Antibody recognition of a charged site on a bacterial Mrr-like domain

The site on the N-terminal domain of this bacterial Mrr-like restriction protein poses a problem of mixed charge. Acidic and basic side chains lie scattered across helices and loops, and a binder must make up for the water it strips from each one it covers. The binder here is an antibody Fv, numbered sequentially along each chain. Structures and outcomes alike are computed, not measured: every effect rests on an interface score from a structure prediction model.

Target: MYPAYEEIQKPFLKEIIRRGGRTRPSDRNENGLSMYDALADYFNLSKEAREMTIYENGKARFKWHNMVRWVRNDCRKNGYLVSPSRHGIWEISEYGKRICK

Starting antibody: VH: DVQLQESGPSLVKPSQTLSLTCSVTGDSISSNSWSWIRKFPGNRLEYMGYVIYKSNKYYNPSLKSRISITRDTSKNQYYLDLNSVTTEDTATYYCANGRLAYWGQGTLVTVSA VL: DIVLTQSPATLSVTPGNSVSLSCRASQSVDDYLHWYQQKSHESPRLLIKYASRLESGIPSRFSGSGSGTDFTLSINSVETEDFGMYFCQQSDELPRTFGGGTKLEIK

Here is the predicted structure of the unmutated complex.
């Protein structure tokens, strides 16, 4: 079972903060986890949920990764992430830090 | 199944270096984060640090740069070196994975003259 | 460092009764608080992660609650195998820190 998109936002931003405020999604945290795996662990996603695959533009993608990328794009649009972003880097803005309280 | 096992001397003299090995089976040390934790007499636990293959290391500042954590991917092992030990370093030492979900059995190291 | 204070230090209980163990953090750790059991001569065993999420393979009589600074581990209908030490551990800030533990013993 997946969390609602609204439930992902705060944990997503907080994970970036814990990494020093910027990260690549594939960078590993202190637990050895990517952004996707760290959030999956946080929400206690089952193996089946983590591995569920969807097709997008002719490519197979994990549904969970797609959901996290959607949340990232929404956060960027709302000013919670630095925009424009450096290629491949997710960075929290000062505004994003304030709304994580 | 992931299994971790500590090995090394059970007795170390003051001022020497305490050196321990953690042997990992059921997972590759290049794919996770790997930690050392110790438990003092009286049940106080202290997180010592971690290593990630080809990436970051972390050492608890309380160890005052006496600590070094290294790895050997060919042996699927990682190591703890603690320099200049005193009797206050007497503890049971554990290795564990990054989530601290899998722990070794622990090894008691006594520091005494 | 974030200090975790556990109370009581010792808790005596008759099997079949329910208990609650407390962990208080010196500053908010959100829900990045985890609970471990350690029986004599054994390694710590993860019971609860992220304040309230039961680790796979752990009996449902264990549950966790709280967020921020005040956390509770509850054991419904204590079994004889549950006696031992219980530690809380925070992962919100490095270094990770542990509480001083609560000893659960038979009454």
């Amino acid at each position: 079972m997946y969390p609602a998109y609204e439930e992902i936002q705060k944990p997503f931003l907080k994970e970036i903060i814990r990494r020093g405020g910027r990260t690549r999604p594939s960078d590993r945290n202190e637990n050895g986890l990517s952004m996707y795996d760290a959030l999956a662990d946080y929400f206690n996603l089952s193996k089946e949920a983590r591995e569920m695959t969807i097709y997008e533009n002719g490519k197979a993608r994990f549904k969970w990764h797609n959901m996290v990328r959607w949340v990232r794009n929404d956060c960027r649009k709302n000013g919670y992430l630095v925009s424009p972003s450096r290629h491949g880097i997710w960075e929290i803005s000062e505004y994003g830090k304030r709304i994580c309280k | 199944d992931v299994q971790l096992q500590e090995s090394g001397p059970s007795l170390v003299k003051p001022s020497q270096t305490l050196s321990l090995t953690c042997s990992v089976t059921g997972d590759s040390i290049s794919s996770n984060s790997w930690s050392w934790i110790r438990k003092f007499p009286g049940n106080r636990l202290e997180y010592m640090g971690y290593v990630i293959y080809k990436s970051n290391k972390y050492y608890n500042p309380s160890l005052k740069s006496r600590i070094s954590i290294t790895r050997d991917t060919s042996k699927n092992q990682y190591y703890l070196d603690l320099n200049s030990v005193t009797t206050e370093d007497t503890a049971t030492y554990y290795c564990a994975n990054g989530r601290l979900a899998y722990w070794g059995q622990g090894t008691l190291v006594t520091v005494s003259a | 460092d974030i200090v975790l204070t556990q109370s009581p230090a010792t808790l005596s209980v008759t099997p079949g009764n329910s208990v609650s163990l407390s962990c208080r953090a010196s500053q908010s750790v959100d829900d990045y608080l985890h609970w471990y059991q350690q029986k004599s001569h054994e390694s710590p065993r993860l019971l609860i992660k992220y304040a309230s999420r039961l680790e796979s393979g752990i009996p449902s009589r264990f549950s966790g609650s709280g967020s921020g600074t005040d956390f509770t581990l509850s054991i419904n209908s204590v079994e004889t195998e549950d006696f031992g030490m219980y530690f809380c551990q925070q992962s919100d800030e490095l270094p990770r820190t542990f509480g001083g533990g609560t000893k659960l013993e038979i009454k």

At the outset, heavy-chain Ser33 and Tyr50 and light-chain Arg96 meet the target loop at Glu30 and Asn31. Heavy-chain Arg99 pairs with target Asp41, while the light chain covers target Lys14, Arg18 and Tyr42. Each design is compared with the baseline, the best sequence up to that point.

Design 1. Heavy-chain Ile52 changes to Glu and light-chain Arg96 to Ile, with a large predicted loss. Ile52 only grazes target Arg28 and Asn29, whereas Arg96 hydrogen-bonds to target Asn31, which an isoleucine side chain cannot do. The variant has no reliable pose, and either substitution could be responsible. Neither is kept.

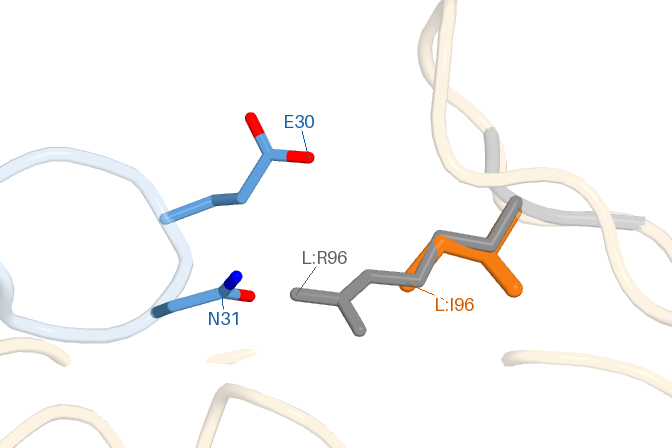
Light-chain Arg96 to Ile, overlaid on the baseline pose near target Glu30 and Asn31, with the old side chain gray, the new one orange and target residues blue. These views use one predicted model apiece and draw its polar contacts as dashes; the discussion ignores those that don't recur across predictions.

Design 2. Light-chain Leu94 to Lys is far superior by the score. The leucine has no steady target contact, and the lysine only brushes target Glu30. Nearby, however, light-chain Arg96 gains packing and a salt bridge with Glu30, and the backbone of heavy-chain Ser31 hydrogen-bonds to target Arg28. The added positive charge may help settle the acidic loop into place. This becomes the baseline.

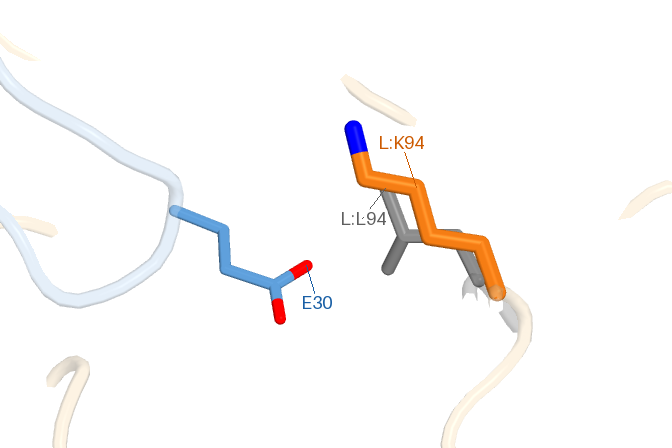
Light-chain Leu94 to Lys, beside target Glu30.

Design 3. Heavy-chain Ser33 to Arg, together with light-chain Arg96 to Lys, is predicted to impair binding severely. Ser33 hydrogen-bonds to the backbone of target Glu30 and lies against Asn31, while Arg96 engages both residues. No dependable pose emerges. Arginine may crowd the serine's place, and lysine may be unable to serve two partners, but the effects cannot be separated. The baseline stands.

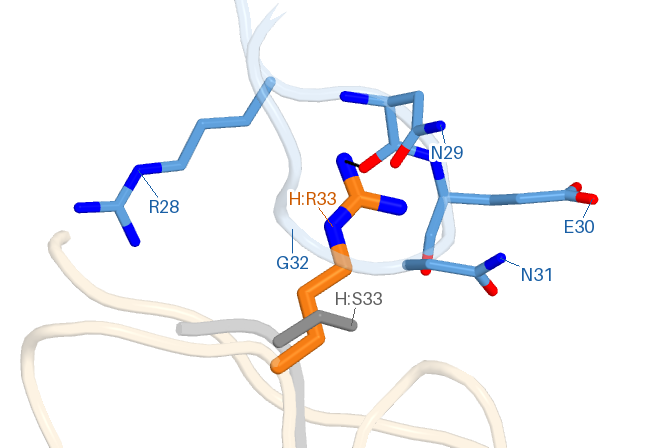
Heavy-chain Ser33 to Arg, with the target loop from Arg28 to Gly32.

Design 4. Heavy-chain Tyr53 to Asp is expected to help. The tyrosine in this CDR-H2 position makes no lasting contact, while the aspartate just reaches target Arg28. The backbone hydrogen bond to Arg28 shifts from heavy-chain Ser31 to Ser30. Charge complementarity is a plausible cause, although no salt bridge appears in this model. Asp53 joins the baseline.

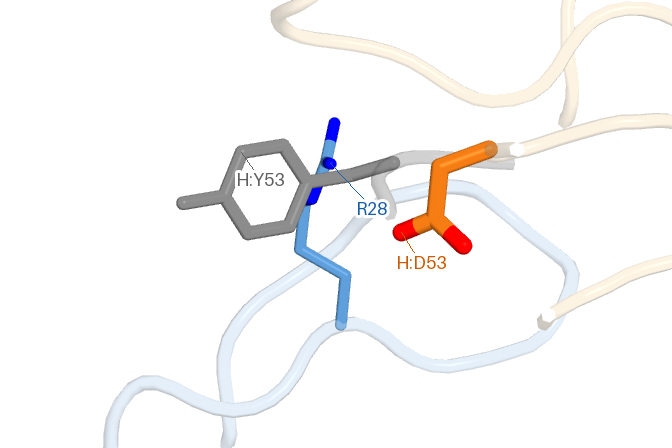
Heavy-chain Tyr53 to Asp near target Arg28, with the earlier antibody overlaid on the new pose.

Design 5. Heavy-chain Gly98 to Met and light-chain Arg53 to Ile together bring a predicted gain. Met98, like the glycine, hardly meets the target. Ile53 gives up the arginine's backbone hydrogen bond to target Tyr42 and its packing on Tyr42 and Phe43, retaining only Asn44. Elsewhere, heavy-chain Asp53 forms a salt bridge with target Arg28, and light-chain Asp30 packs against target Lys14. These gains may outweigh the costs, which include the salt bridge from light-chain Lys49 to target Asp41 and the approach of heavy-chain Arg99 to the like-charged target Arg50. Both substitutions are carried forward, with the credit undivided.

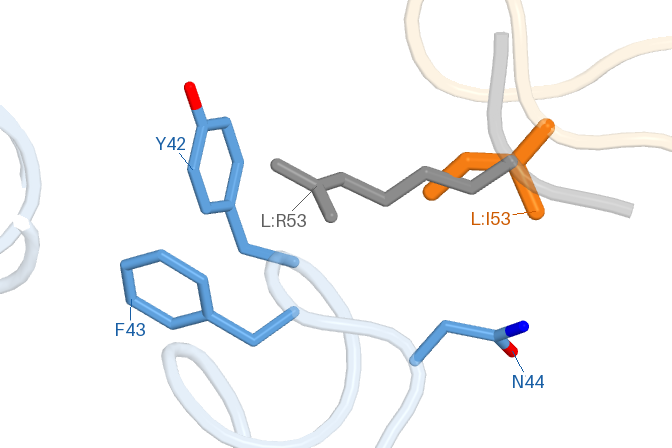
Light-chain Arg53 to Ile, beside target Tyr42, Phe43 and Asn44.

Design 6. Heavy-chain Ser33 to Thr is far inferior by the score. Threonine retains a hydroxyl that could bond to the backbone of target Glu30, yet the complex can no longer be placed with confidence. Since only a methyl group is added, the fit against the target loop is probably very tight. Serine stays.

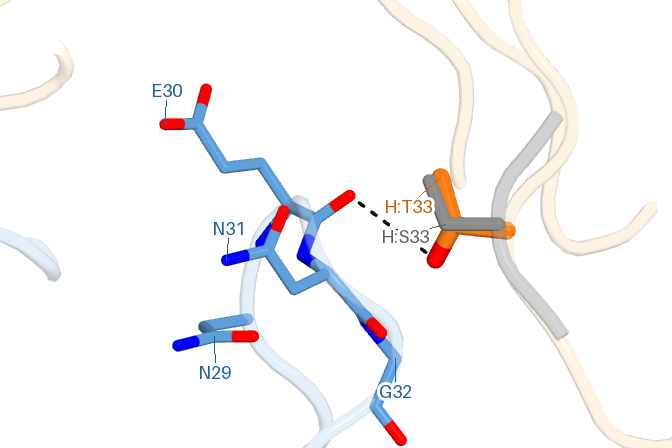
Heavy-chain Ser33 to Thr, with target Asn29, Glu30, Asn31 and Gly32.

Design 7. Heavy-chain Arg99 to Pro, combined with light-chain Tyr32 to Phe, is expected to hurt. Proline loses the salt bridge to target Asp41 and the packing on Leu33, and scarcely reaches Asn31, although heavy-chain Met98 now rests on target Glu30 and Asn31. Phe32 packs on target Arg18 and Tyr42 as the tyrosine does. The contacts point toward position 99 as the cost, and the pair is dropped.

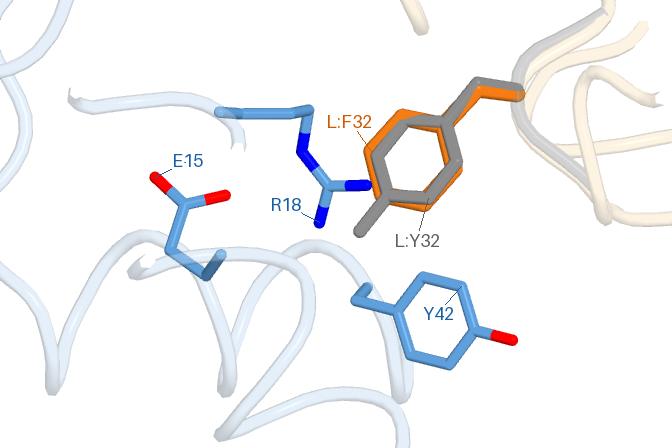
Light-chain Tyr32 to Phe, among target Glu15, Arg18 and Tyr42.

Design 8. With heavy-chain Ile52 to Lys and light-chain Asp31 to Val, the predicted loss is large. Ile52 skirts the target loop around Arg28, where a lysine could meet repulsion. Valine cannot reproduce the hydrogen bond from Asp31 to target Tyr42. Without a trustworthy pose, both explanations remain conjecture, and the baseline is unchanged.

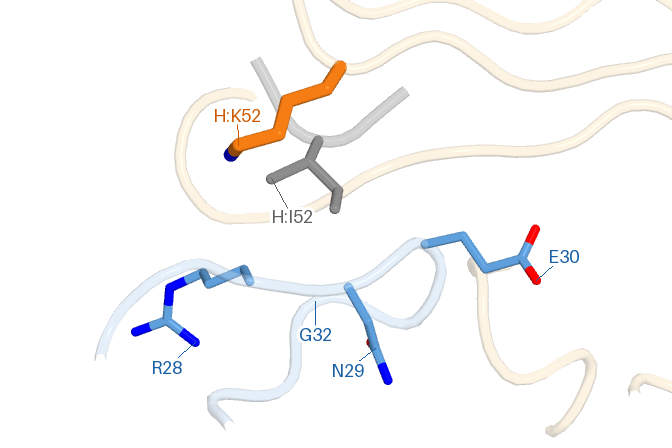
Heavy-chain Ile52 to Lys, near target Arg28, Asn29, Glu30 and Gly32.

Design 9. Heavy-chain Arg99 to Glu and light-chain Lys49 to Gln are together predicted to impair binding greatly. The framework residue Lys49 has only a glancing contact with target Asn44, whereas Arg99 pairs with target Asp41. Glutamate would turn that attraction into repulsion, even though it might suit target Arg50. The pose is unresolved, the two effects are not separated, and neither substitution is retained.

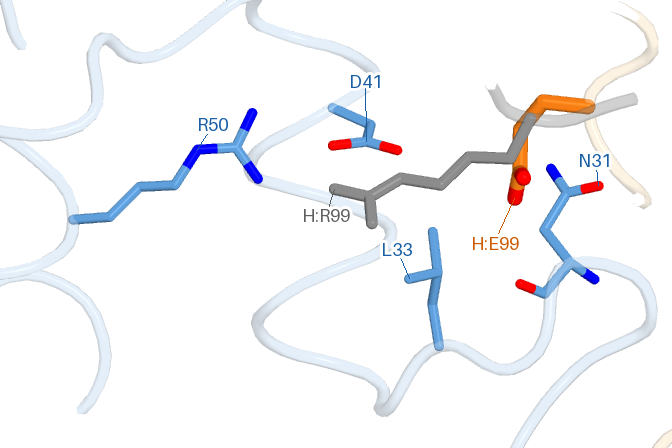
Heavy-chain Arg99 to Glu, overlaid on the baseline pose with target Asn31, Leu33, Asp41 and Arg50.

Design 10. Heavy-chain Ser33 to Gly, paired with light-chain Ser91 to Ile, is much inferior by the score. Glycine removes the hydroxyl that meets the backbone of target Glu30. Isoleucine adds branched bulk where Ser91 lightly touches that same glutamate. Either could unseat the loop, and no convincing pose is found. Both serines remain.

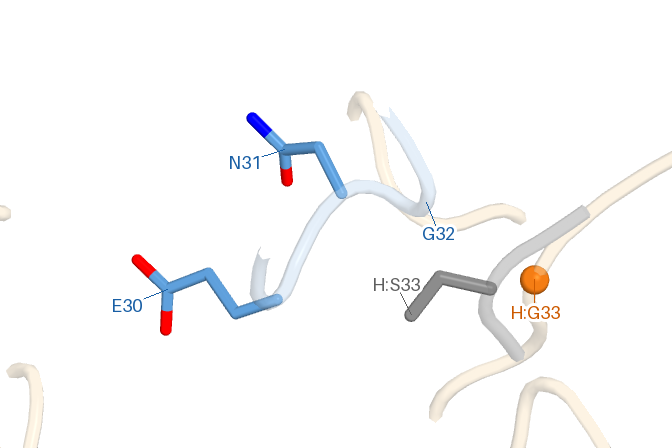
Heavy-chain Ser33 to Gly, overlaid on the baseline pose with target Glu30, Asn31 and Gly32.

Design 11. Heavy-chain Arg99 to Lys gives a predicted loss. Lysine preserves the packing on target Asn31 and Leu33 and avoids the close approach to Arg50, but forms no salt bridge with Asp41. Positive charge alone appears insufficient, perhaps because the pairing needs the reach and breadth of a guanidinium group. Arginine is kept.

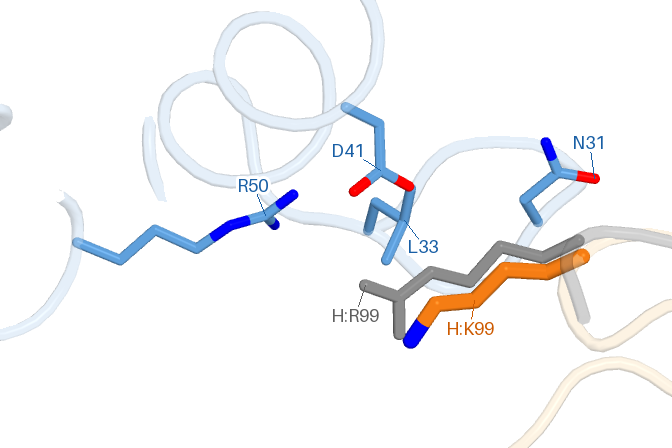
Heavy-chain Arg99 to Lys, with target Asn31, Leu33, Asp41 and Arg50.

Design 12. Heavy-chain Ile52 to Gln and light-chain Arg96 to Lys are expected to hurt substantially. The baseline arginine links target Glu30 and Asn31, the isoleucine sits at the loop's edge, and the variant yields no reliable arrangement. Designs altering either position have all lost heavily, but each carries a second substitution, so neither residue is shown to be essential by itself. The baseline holds.

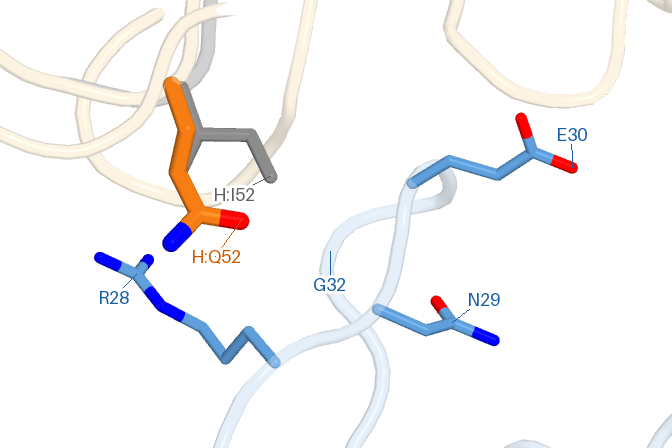
Heavy-chain Ile52 to Gln, overlaid on the baseline pose with target Arg28, Asn29, Glu30 and Gly32.

Design 13. Heavy-chain Arg99 to Leu is predicted to impair binding sharply. Leucine still packs on target Asn31 but loses Leu33 and the salt bridge to Asp41. Light-chain Asp30 and Lys94 also lose their packing on the target. New hydrogen bonds from heavy-chain Ser30 and Ser33 to the target loop apparently cannot compensate, and the substitution is discarded.

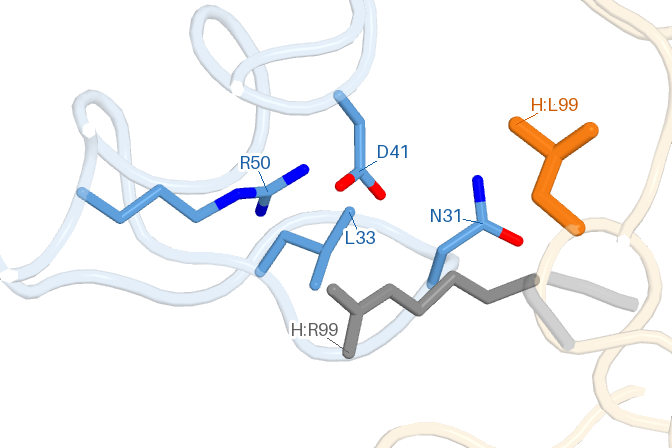
Heavy-chain Arg99 to Leu, with target Asn31, Leu33, Asp41 and Arg50.

Design 14. Heavy-chain Tyr50 to Trp, alongside heavy-chain Arg99 to Lys, produces a large predicted loss. Lys99 again misses target Asp41. Trp50 packs on target Glu30 as tyrosine does, and heavy-chain Ile52 gains packing on target Arg28. The loss exceeds that of lysine alone in design 11, suggesting a further cost from tryptophan that the contacts do not explain. Neither is adopted.

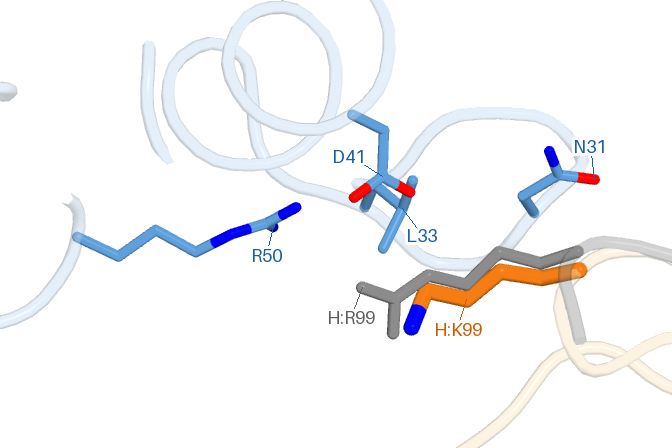
Heavy-chain Arg99 to Lys in design 14, with target Asn31, Leu33, Asp41 and Arg50.

Design 15. Heavy-chain Arg99 to Pro, now alone, is far inferior by the score. Contact with target Asp41 and Leu33 disappears, while heavy-chain Met98 takes up packing on Asn31. The milder loss in design 7 hints that light-chain Phe32 offsets some of the damage, though its contacts offer no reason and it is untested alone. Arg99 remains.

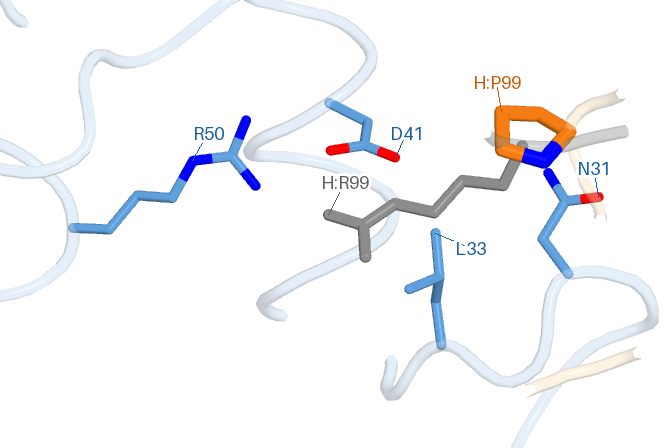
Heavy-chain Arg99 to Pro, with target Asn31, Leu33, Asp41 and Arg50.

Design 16. Light-chain Asp30 to Asn is expected to hurt badly. The aspartate in CDR-L1 packs against target Lys14 and forms a salt bridge with it. Asparagine is almost the same shape but neutral, and the model finds no secure pose. The negative charge is therefore likely to matter, and aspartate stays.

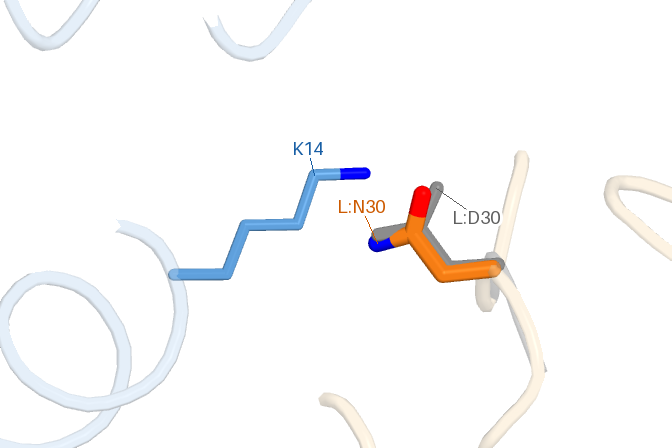
Light-chain Asp30 to Asn, overlaid on the baseline pose beside target Lys14.

Design 17. For light-chain Asp30 to Trp, the predicted loss is large. An indole ring can lie against a lysine, but it cannot replace the ion pair with target Lys14, and the pose is again uncertain. Two neutral residues of very different size thus fare alike, pointing to charge as the common cause. The baseline is retained.

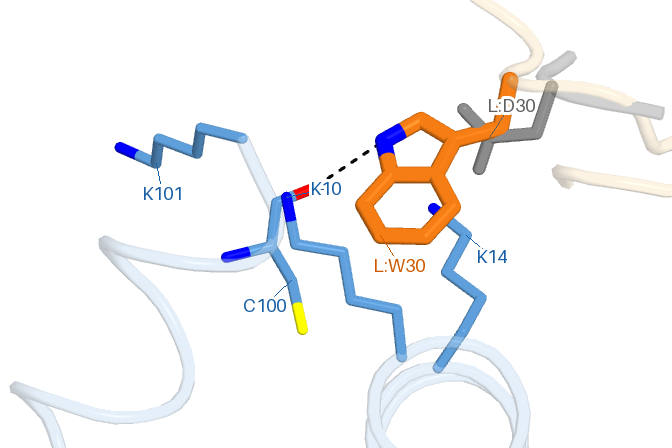
Light-chain Asp30 to Trp, with target Lys10, Lys14, Cys100 and Lys101.

Design 18. Light-chain Tyr32 to His is predicted to impair binding considerably. Histidine keeps the packing on target Arg18 and Tyr42 and adds a hydrogen bond to Arg18, while light-chain Lys49 regains its bonds to target Asp41 and Asn44. However, heavy-chain Asp53 loses its salt bridge with target Arg28. That loss, or a smaller ring less suited to an arginine neighbour, may contribute, but the contacts do not readily explain so large an effect. Tyrosine is kept.

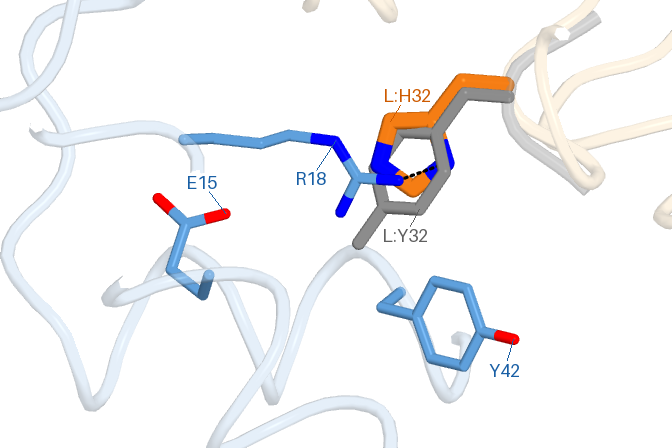
Light-chain Tyr32 to His, among target Glu15, Arg18 and Tyr42.

The best design overall is design 5, which carries heavy-chain Tyr53 to Asp and Gly98 to Met, with light-chain Arg53 to Ile and Leu94 to Lys. It is far superior to the starting antibody by the score, and its interface is predicted with confidence.

Final antibody: VH: DVQLQESGPSLVKPSQTLSLTCSVTGDSISSNSWSWIRKFPGNRLEYMGYVIDKSNKYYNPSLKSRISITRDTSKNQYYLDLNSVTTEDTATYYCANMRLAYWGQGTLVTVSA VL: DIVLTQSPATLSVTPGNSVSLSCRASQSVDDYLHWYQQKSHESPRLLIKYASILESGIPSRFSGSGSGTDFTLSINSVETEDFGMYFCQQSDEKPRTFGGGTKLEIK

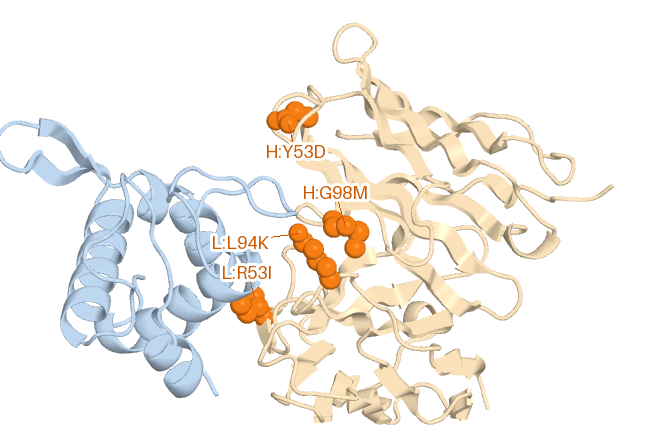
The final complex, with the target pale blue, the antibody pale orange and the side chains that differ from the start as orange spheres.

For this target, the predictions favor matching charges locally. Acidic side chains belong at light-chain 30, facing target Lys14, and heavy-chain 53, facing target Arg28. Basic ones suit light-chain 94 and 96, around target Glu30. Heavy-chain 99 calls for arginine, the only residue tried there that is modelled to pair with target Asp41, despite the nearness of target Arg50.

Fit matters alongside charge. The target loop at Glu30 and Asn31 is best met by a small hydroxyl at heavy-chain 33, with tyrosine at heavy-chain 50. Around target Tyr42, the favored design has a hydrogen-bonding aspartate at light-chain 31 and aromatic rings at light-chain 32 and 50. The predictions argue against neutralizing light-chain Asp30, enlarging heavy-chain Ser33, replacing heavy-chain Arg99 even with lysine, or placing histidine at light-chain 32. The clearest predicted gains come from putting a complementary charge at a position that previously had no steady contact, while leaving the established pairs intact.